The target is a putative endonuclease from Algoriphagus.

Target sequence: MAALYVLFSEKLNKYYVGACTNLERRLYEHDIGHSKFTSTGIPWILVYQETFDDLQAAKRRESQIKKMKSRKYIEVLISSVQ

Starting antibody Fv, numbered sequentially along each chain: VH: QVQLQESGPGLVKPSQTLSLTCSFSGFSVSSKFFAIGWIRQPSGKGLEWLAHINSNGNTNYNPSLKSRLTISKDTSKNQVSLKITSVTAADTAVYFCAHLEGLIYYFDYWGQGTLVTVSS VL: DIQMTQSTSSLSASVGDRVTITCRASQSILYNLNWYQQKPGKAVKLLIYYASYLYSGVPSRFSGSGSGTDYTLTISSLQQEDFATYFCQQSLNYPLTFGQGTKLEIK

Co-folded model of the target and the binder:
Amino acid sequence: MAALYVLFSEKLNKYYVGACTNLERRLYEHDIGHSKFTSTGIPWILVYQETFDDLQAAKRRESQIKKMKSRKYIEVLISSVQ
Amino acid sequence: QVQLQESGPGLVKPSQTLSLTCSFSGFSVSSKFFAIGWIRQPSGKGLEWLAHINSNGNTNYNPSLKSRLTISKDTSKNQVSLKITSVTAADTAVYFCAHLEGLIYYFDYWGQGTLVTVSS
Amino acid sequence: DIQMTQSTSSLSASVGDRVTITCRASQSILYNLNWYQQKPGKAVKLLIYYASYLYSGVPSRFSGSGSGTDYTLTISSLQQEDFATYFCQQSLNYPLTFGQGTKLEIK
């Protein structure tokens, strides 16, 4: 089991997109600043996720979302599950 | 100033429809992710989420009551309404409306509540 | 549905005490946990969101912590105005659900 996830930093007013195999552990790592790309925007809040059978599928989805380079696209994804 | 105020009938007879209105003002529309929701509290008991309606019009209902609930909005009046059909004594409660921050999902502004009693 | 349990329904304390209120979810809620304060005749107030972040305007003596299924609200030095009922609420899945509340009383 793996996840595509989206975090939001209120401090930076920015989204972060990632993929992992253990979301609870990964959220902890972001919270304590062990991730280089997210350490400056703590706290990061989970605002969206998608579950996949394996990490490769989650990483493909992550890459697809990142290639859009669109805050609006991310916000559409978040609102689709509300 | 963010303000929410509930308006309701006070007393409703069993089997009738309970209608509630939330009038709100003072929050920024710059956030794309907000909703107005209804939460109730029977005397001496806990809080129960009933429904909310997002700024984009999407609705969510507590499935335990979904067949009896209808939430709607009137954007021109800054009002959200809740109807509960076929009421019984179990629907006696204080009813709150509240602003839900839809991105992080917390209820940051609440009305004072309005008591509704279901009695013959 | 995710059930939220506050095992202590009532708790007595004195001004100046450190108070801890606990909340347990029936499954992991990934920090999607909020804390509220309710006083009779007053609007409910948000204190803590996403397990540990202090809402704007809330005194710094309030703090939240926890992970997985187990979360706590701490008041570091209890004040007279803190006597109230405290509710946790999960925001991971619908239906949104609240704990039954913990009433904090003076004694």
């Amino acid at each position: 089991m793996a996840a595509l996830y989206v975090l939001f930093s209120e401090k930076l007013n920015k989204y972060y997109v990632g993929a992992c195999t253990n979301l609870e552990r990964r959220l902890y790592e972001h919270d304590i600043g062990h991730s280089k790309f997210t350490s400056t925007g703590i706290p990061w809040i989970l605002v969206y996720q998608e579950t996949f059978d394996d990490l490769q599928a989650a990483k493909r989805r992550e890459s697809q979302i990142k290639k859009m380079k669109s805050r609006k696209y991310i916000e559409v994804l978040i609102s689709s599950v509300q | 100033q963010v303000q929410l105020q509930e308006s309701g009938p006070g007393l409703v007879k069993p089997s009738q429809t309970l209608s509630l209105t939330c009038s709100f003002s003072g929050f920024s529309v710059s956030s794309k992710f907000f909703a107005i929701g209804w939460i109730r509290q029977p005397s001496g008991k806990g809080l129960e989420w009933l429904a909310h309606i997002n700024s984009n019009g999407n609705t969510n209902y507590n499935p335990s009551l979904k067949s009896r609930l209808t939430i709607s909005k009137d954007t021109s009046k800054n009002q959200v309404s809740l109807k509960i059909t076929s009421v019984t004594a179990a629907d006696t409660a204080v009813y709150f409306c509240a602003h839900l921050e839809g991105l992080i999902y917390y209820f940051d502004y609440w009305g004072q509540g309005t008591l509704v009693t279901v009695s013959s | 549905d995710i059930q939220m349990t506050q095992s202590t329904s009532s708790l007595s304390a004195s001004v100046g005490d450190r108070v801890t209120i606990t909340c347990r979810a029936s499954q992991s809620i990934l920090y999607n946990l909020n804390w509220y304060q309710q006083k009779p005749g007053k609007a409910v107030k948000l204190l803590i969101y996403y397990a540990s972040y202090l809402y704007s305007g809330v005194p710094s003596r309030f703090s939240g912590s926890g992970s997985g299924t187990d979360y706590t609200l701490t008041i570091s030095s209890l004040q007279q105005e803190d006597f109230a009922t405290y509710f946790c609420q999960q925001s991971l899945n619908y239906p949104l659900t609240f704990g039954q509340g913990t009433k904090l009383e003076i004694k």

All structures and binding effects here are computed predictions, not measurements.

## Trial 1: Light 32

Light N32Q is predicted to bind better and becomes the baseline, the design that further mutations build on. This CDR-L1 residue only grazes target L46 before and after. Glutamine offers the same amide with more reach, but the contacts don't explain the gain.

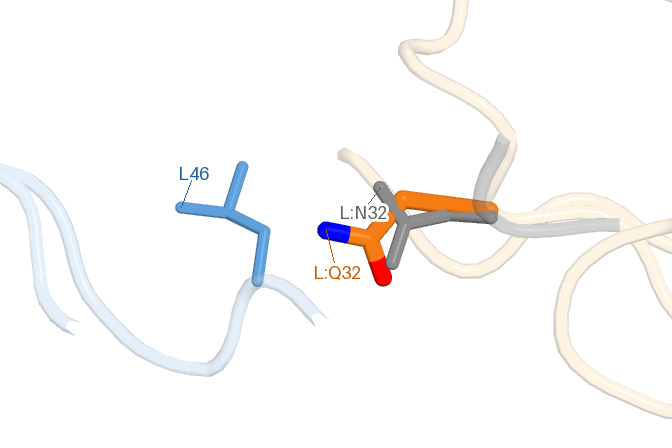
Light N32Q near target L46, with the old side chain gray, the new one orange and the target blue. Throughout, dashed lines are the polar contacts of just the one model drawn; the discussion ignores those that don't recur across predictions.

## Trial 2: Heavy 103

Heavy L103V is predicted to bind far worse. The CDR-H3 leucine rests on a hydrophobic patch formed by target F8, V47 and I78. With valine, the antibody cannot be placed reliably, perhaps because the shorter side chain fails to span that patch.

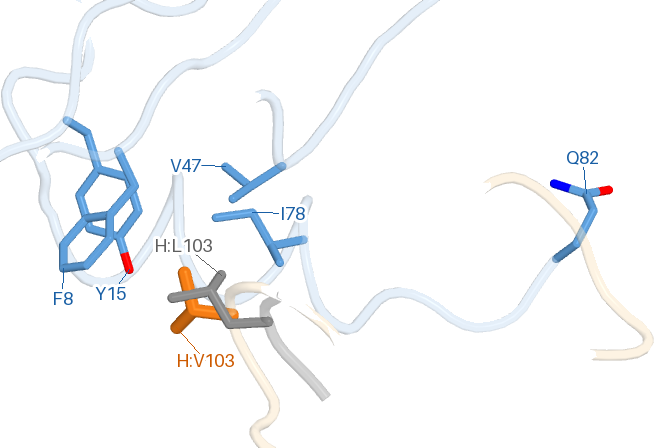
Heavy L103V with target F8, V47 and I78.

## Trial 3: Heavy 106 and light 52

With heavy Y106R + light S52K, the design is predicted to bind better, and both mutations join the baseline. Neither old residue holds a steady contact, whereas heavy R106 forms a salt bridge with target E10, and light K52 with target D31. Pairing these acids plausibly outweighs some lost CDR-L1 contacts, though neither mutation can be credited alone.

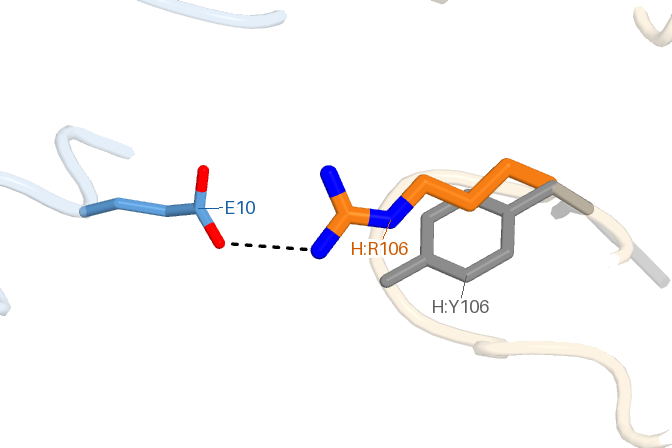
Heavy Y106R beside target E10.

## Trial 4: Heavy loops and light 30

Heavy N54L + heavy G102T + heavy L103Y + light L30D is predicted to bind far worse, with no dependable pose. Tyrosine may crowd the hydrophobic patch under heavy L103, while aspartate puts a negative charge where light L30 touched the acidic target E24. The other two mutations, both near target Q82, could also contribute.

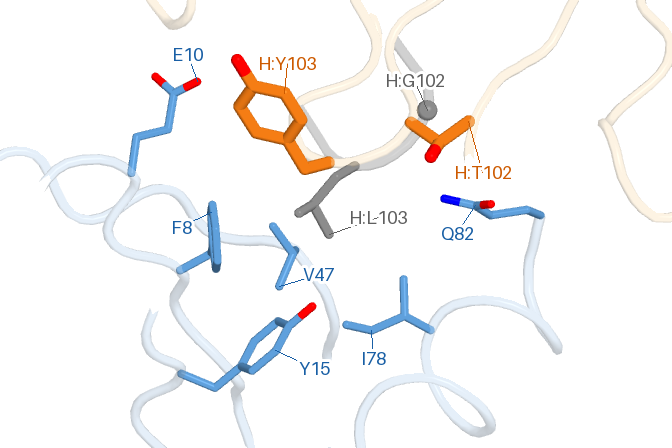
Heavy L103Y + G102T laid onto the baseline pose, near target F8, V47, I78 and Q82.

## Trial 5: Light 30 and 32

Light L30V + Q32M is predicted to bind worse. The valine keeps contact with target E24 and adds L27, while methionine brushes target L46 as glutamine did. These contacts leave the decline unexplained.

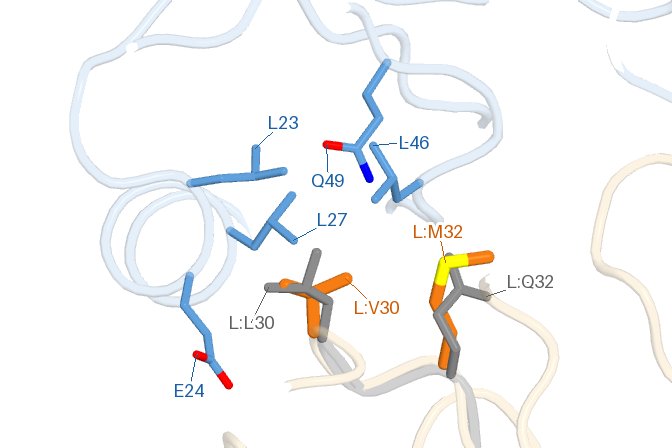
Light L30V + Q32M with target E24, L27 and L46.

## Trial 6: CDR-L1 and CDR-L2

The light S28H + Y31K + K52Y + Y53H variant is predicted to bind far worse, and its placement is uncertain. In the baseline, light Y31 lies against target E24 and L27, while light K52 and Y53 give target D31 a salt bridge and a hydrogen bond. Replacing them together probably loosens the hold on this helix.

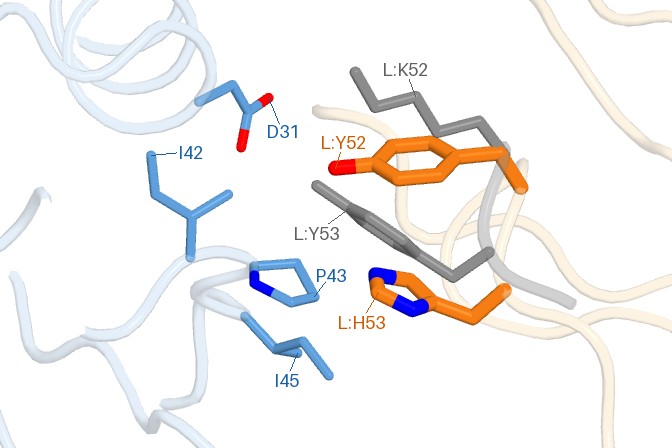
Light Y53H + K52Y near target D31 and P43.

## Trial 7: Heavy loops and light 32

Heavy F33H + heavy N60R + heavy L103M + light Q32N is predicted to bind worse. Heavy H33 hydrogen-bonds to target E75, and heavy R60 to the target's C-terminal backbone. However, the phenylalanine's broad packing disappears, methionine misses target F8 and V47, and heavy K32 loses its salt bridge to target E75. The added hydrogen bonds apparently don't cover those losses.

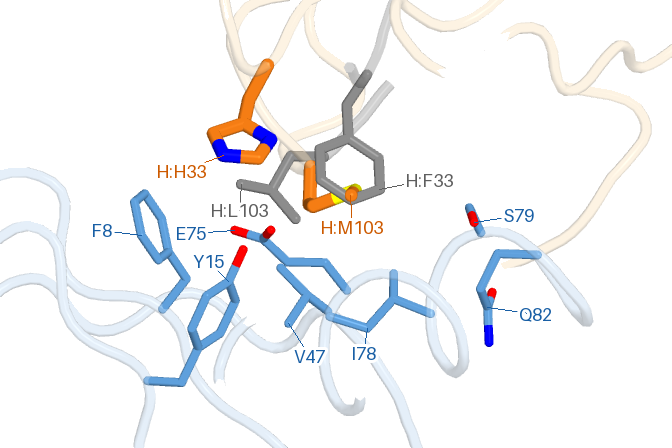
Heavy L103M + F33H with target F8, V47, E75 and I78.

## Trial 8: Heavy loops and light 94

Combining heavy V29T + heavy E101N + heavy G102L + light Y94F gives a design predicted to bind better, and it becomes the baseline. Light F94 settles against target Q82, which tyrosine only skimmed, and heavy L102 keeps the glycine's backbone hydrogen bond to that residue. Heavy N101 removes a negative charge near target E10, possibly easing repulsion, while heavy T29 makes no lasting contact. Their separate contributions are unknown.

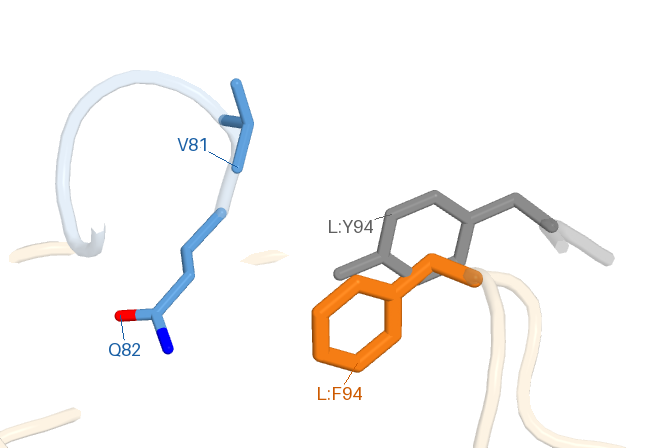
Light Y94F beside target V81 and Q82.

## Trial 9: CDR-H1, CDR-H3 and CDR-L1

Heavy F33L + heavy L102Q + light Y31G + light Q32R is predicted to bind far worse. Heavy 33 leaves target E75, I78 and Q82 for F8, heavy 102 loses its hydrogen bond, and glycine cannot replace the light Y31 ring against target E24 and L27. Light R32 preserves the bond that glutamine now makes to the target L46 backbone, so it seems the least likely cause.

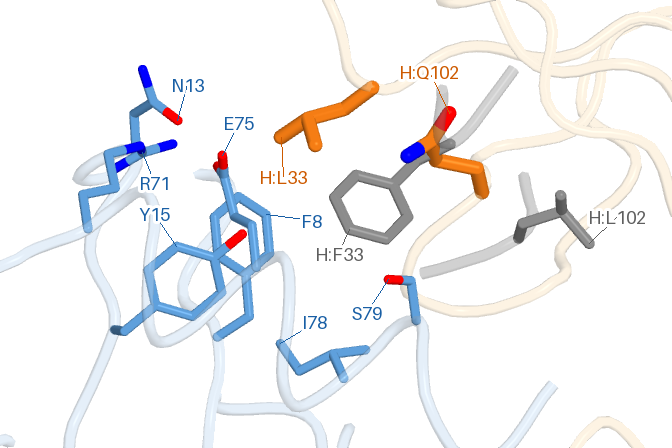
Heavy F33L + L102Q with target F8, E75 and I78.

## Trial 10: Heavy 104 and light 50

With heavy I104R + light Y50T, the antibody is predicted to bind far worse. Both positions still touch target I45. Heavy R104 gains a salt bridge to target E10, but heavy R106 loses its own, so the new charge merely replaces an existing partner. Light Y53 also loses packing against target D31 and I42, which may add to the cost.

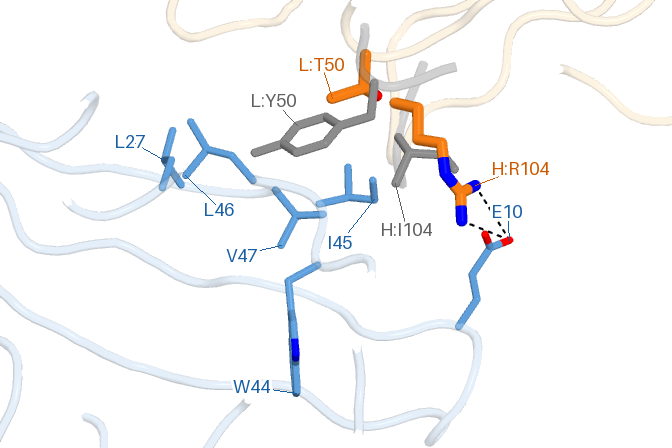
Heavy I104R + light Y50T near target E10 and I45.

## Trial 11: Light 31

Light Y31N alone is predicted to bind far worse. Tyrosine covers target E24 and L27, whereas asparagine makes no steady contact. This suggests that the helix surface needs a broad side chain to lie against it.

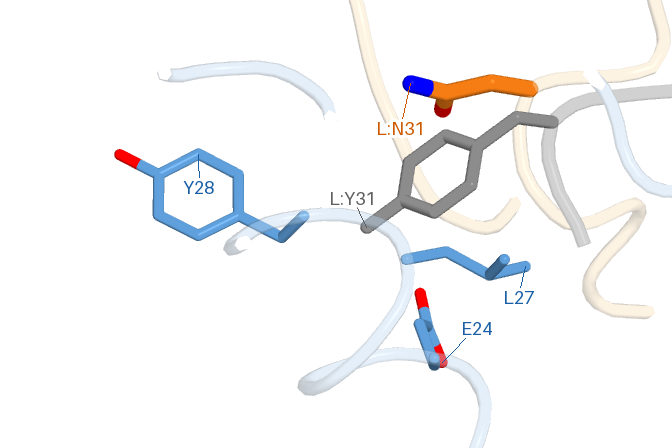
Light Y31N with target E24, L27 and Y28.

## Trial 12: Heavy 103

Heavy L103A is predicted to bind far worse. Leucine here contacts target F8, Y15, V47 and I78, while alanine hardly reaches target V47 and Q82. As with valine, the likely problem is an underfilled hydrophobic patch.

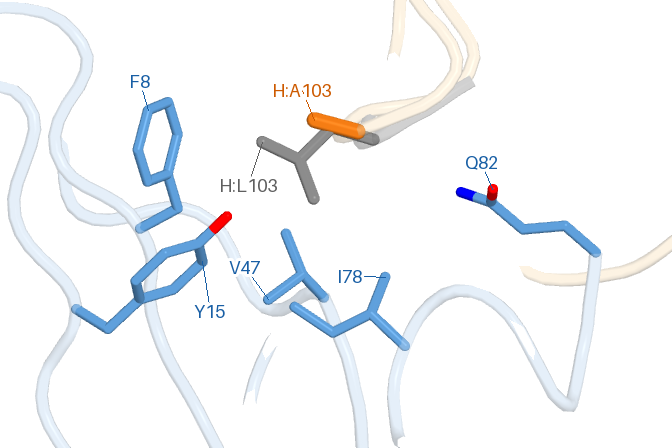
Heavy L103A with target F8, Y15, V47 and I78.

## Trial 13: Position 32 in both chains

Heavy K32P + light Q32N is predicted to bind about the same, so the baseline stays. Proline gives up the contact with target E75, and asparagine loses the hydrogen bond to the target L46 backbone. Neither contact appears essential, though new packing between light L30 and target L46 may compensate.

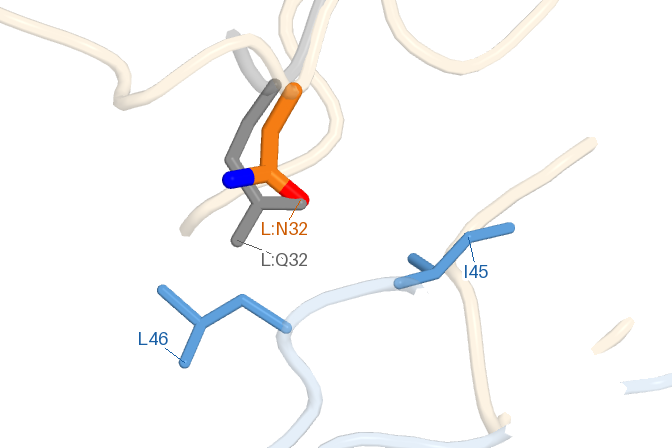
Light Q32N beside target I45 and L46.

## Trial 14: Heavy 106 and light 92

The heavy R106N + light L92I pair is predicted to bind worse. Light 92 grazes target Q49 either way, but neutral heavy N106 forfeits the salt bridge to target E10. That loss is the likelier cause, although the trial doesn't isolate it.

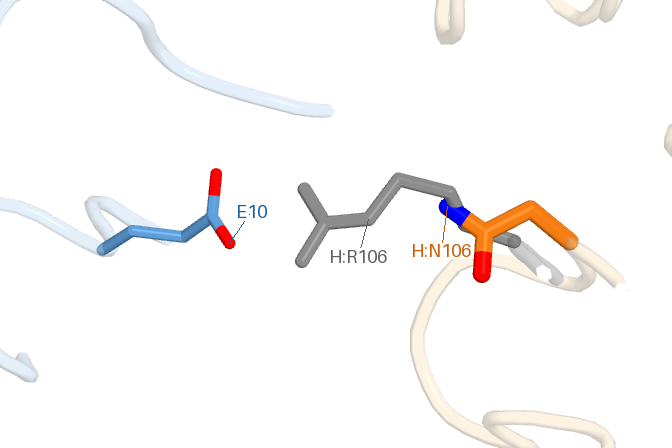
Heavy R106N near target E10.

## Trial 15: Heavy 31 and 105

Heavy S31D + Y105N is predicted to bind better, and both mutations enter the baseline. Heavy 31 has no steady contact in either form. Heavy 105 lets go of target Q82, and heavy L102 packs there instead. The exchange may suit the target's C-terminus, but it doesn't clearly explain the gain.

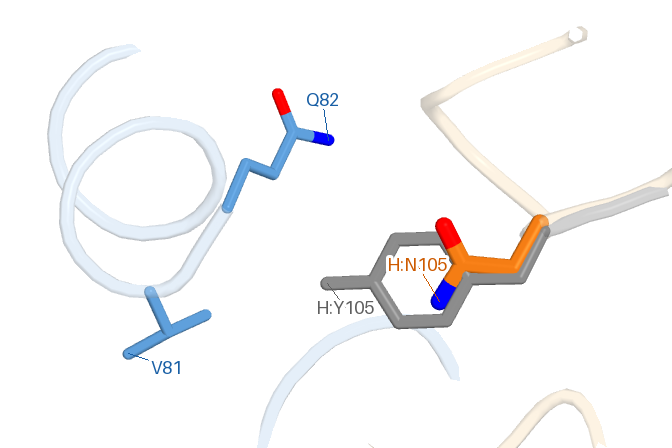
Heavy Y105N with target V81 and Q82.

## Trial 16: Heavy 104 and light 32

Heavy I104Y + light Q32N leaves predicted binding essentially unchanged and is not kept. Tyrosine reaches beyond target I45 to F8 and V47. Meanwhile, light 32 loses its bond to the target L46 backbone, and heavy R106 its salt bridge to target E10. Gains and losses seem to cancel.

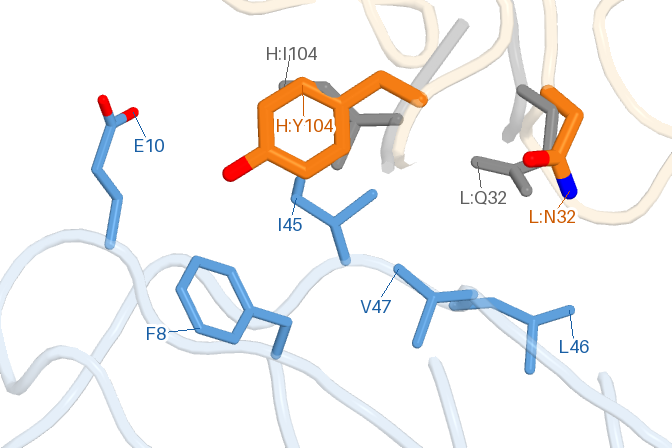
Heavy I104Y + light Q32N with target F8, I45, L46 and V47.

## Trial 17: CDR-H3 and light 52

Heavy L103A + heavy I104V + heavy R106Y + light K52S is predicted to bind far worse. Valine still touches target I45, but alanine retains only target F8, and the salt bridges to target E10 and D31 vanish. Heavy F33 also leaves target E75, I78 and Q82. Lost packing and lost charge pairing probably both matter.

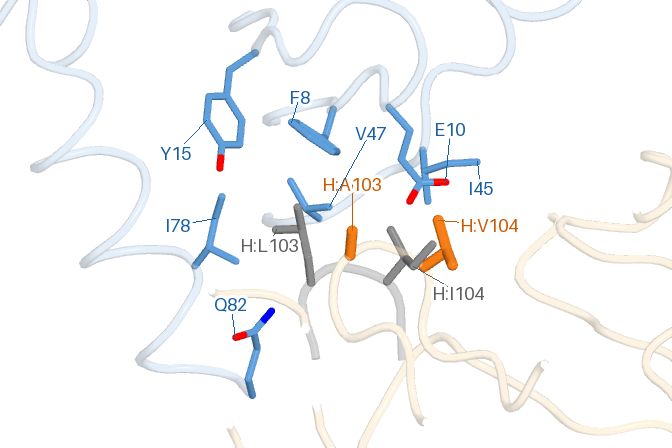
Heavy L103A + I104V with target F8, I45, V47 and I78.

## What this target wants

The best design is the baseline from trial 15, predicted to bind far better than the start and with a confidently modelled interface. It carries heavy V29T + S31D + E101N + G102L + Y105N + Y106R and light N32Q + S52K + Y94F.

Final sequence: VH: QVQLQESGPGLVKPSQTLSLTCSFSGFSTSDKFFAIGWIRQPSGKGLEWLAHINSNGNTNYNPSLKSRLTISKDTSKNQVSLKITSVTAADTAVYFCAHLNLLINRFDYWGQGTLVTVSS VL: DIQMTQSTSSLSASVGDRVTITCRASQSILYQLNWYQQKPGKAVKLLIYYAKYLYSGVPSRFSGSGSGTDYTLTISSLQQEDFATYFCQQSLNFPLTFGQGTKLEIK

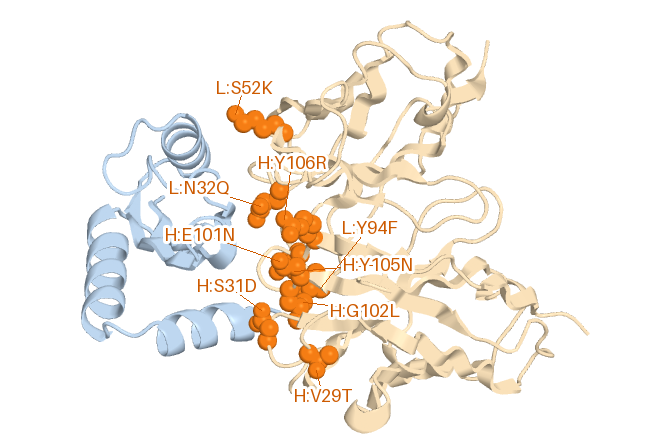
The final complex, with the target pale blue, the binder pale orange and the mutated side chains as orange spheres.

The predictions most clearly favor two packing anchors: leucine at heavy 103 on target F8, V47 and I78, and tyrosine at light 31 on target E24 and L27. Shrinking either one is enough to weaken predicted binding sharply.

The evidence around them comes mostly from combined mutations. It favors positive side chains at heavy 106 and light 52, facing target E10 and D31. Near the target's C-terminus it favors nonpolar ones, with heavy F33 against target E75 and I78, and heavy L102 and light F94 against target Q82. Heavy I104 and light Y50 cover target I45. Glutamine at light 32 helps in the starting design but seems dispensable later.

The predictions argue against trimming the anchors, trading broad packing for polar contacts, or adding a positive charge that competes for an acid already paired.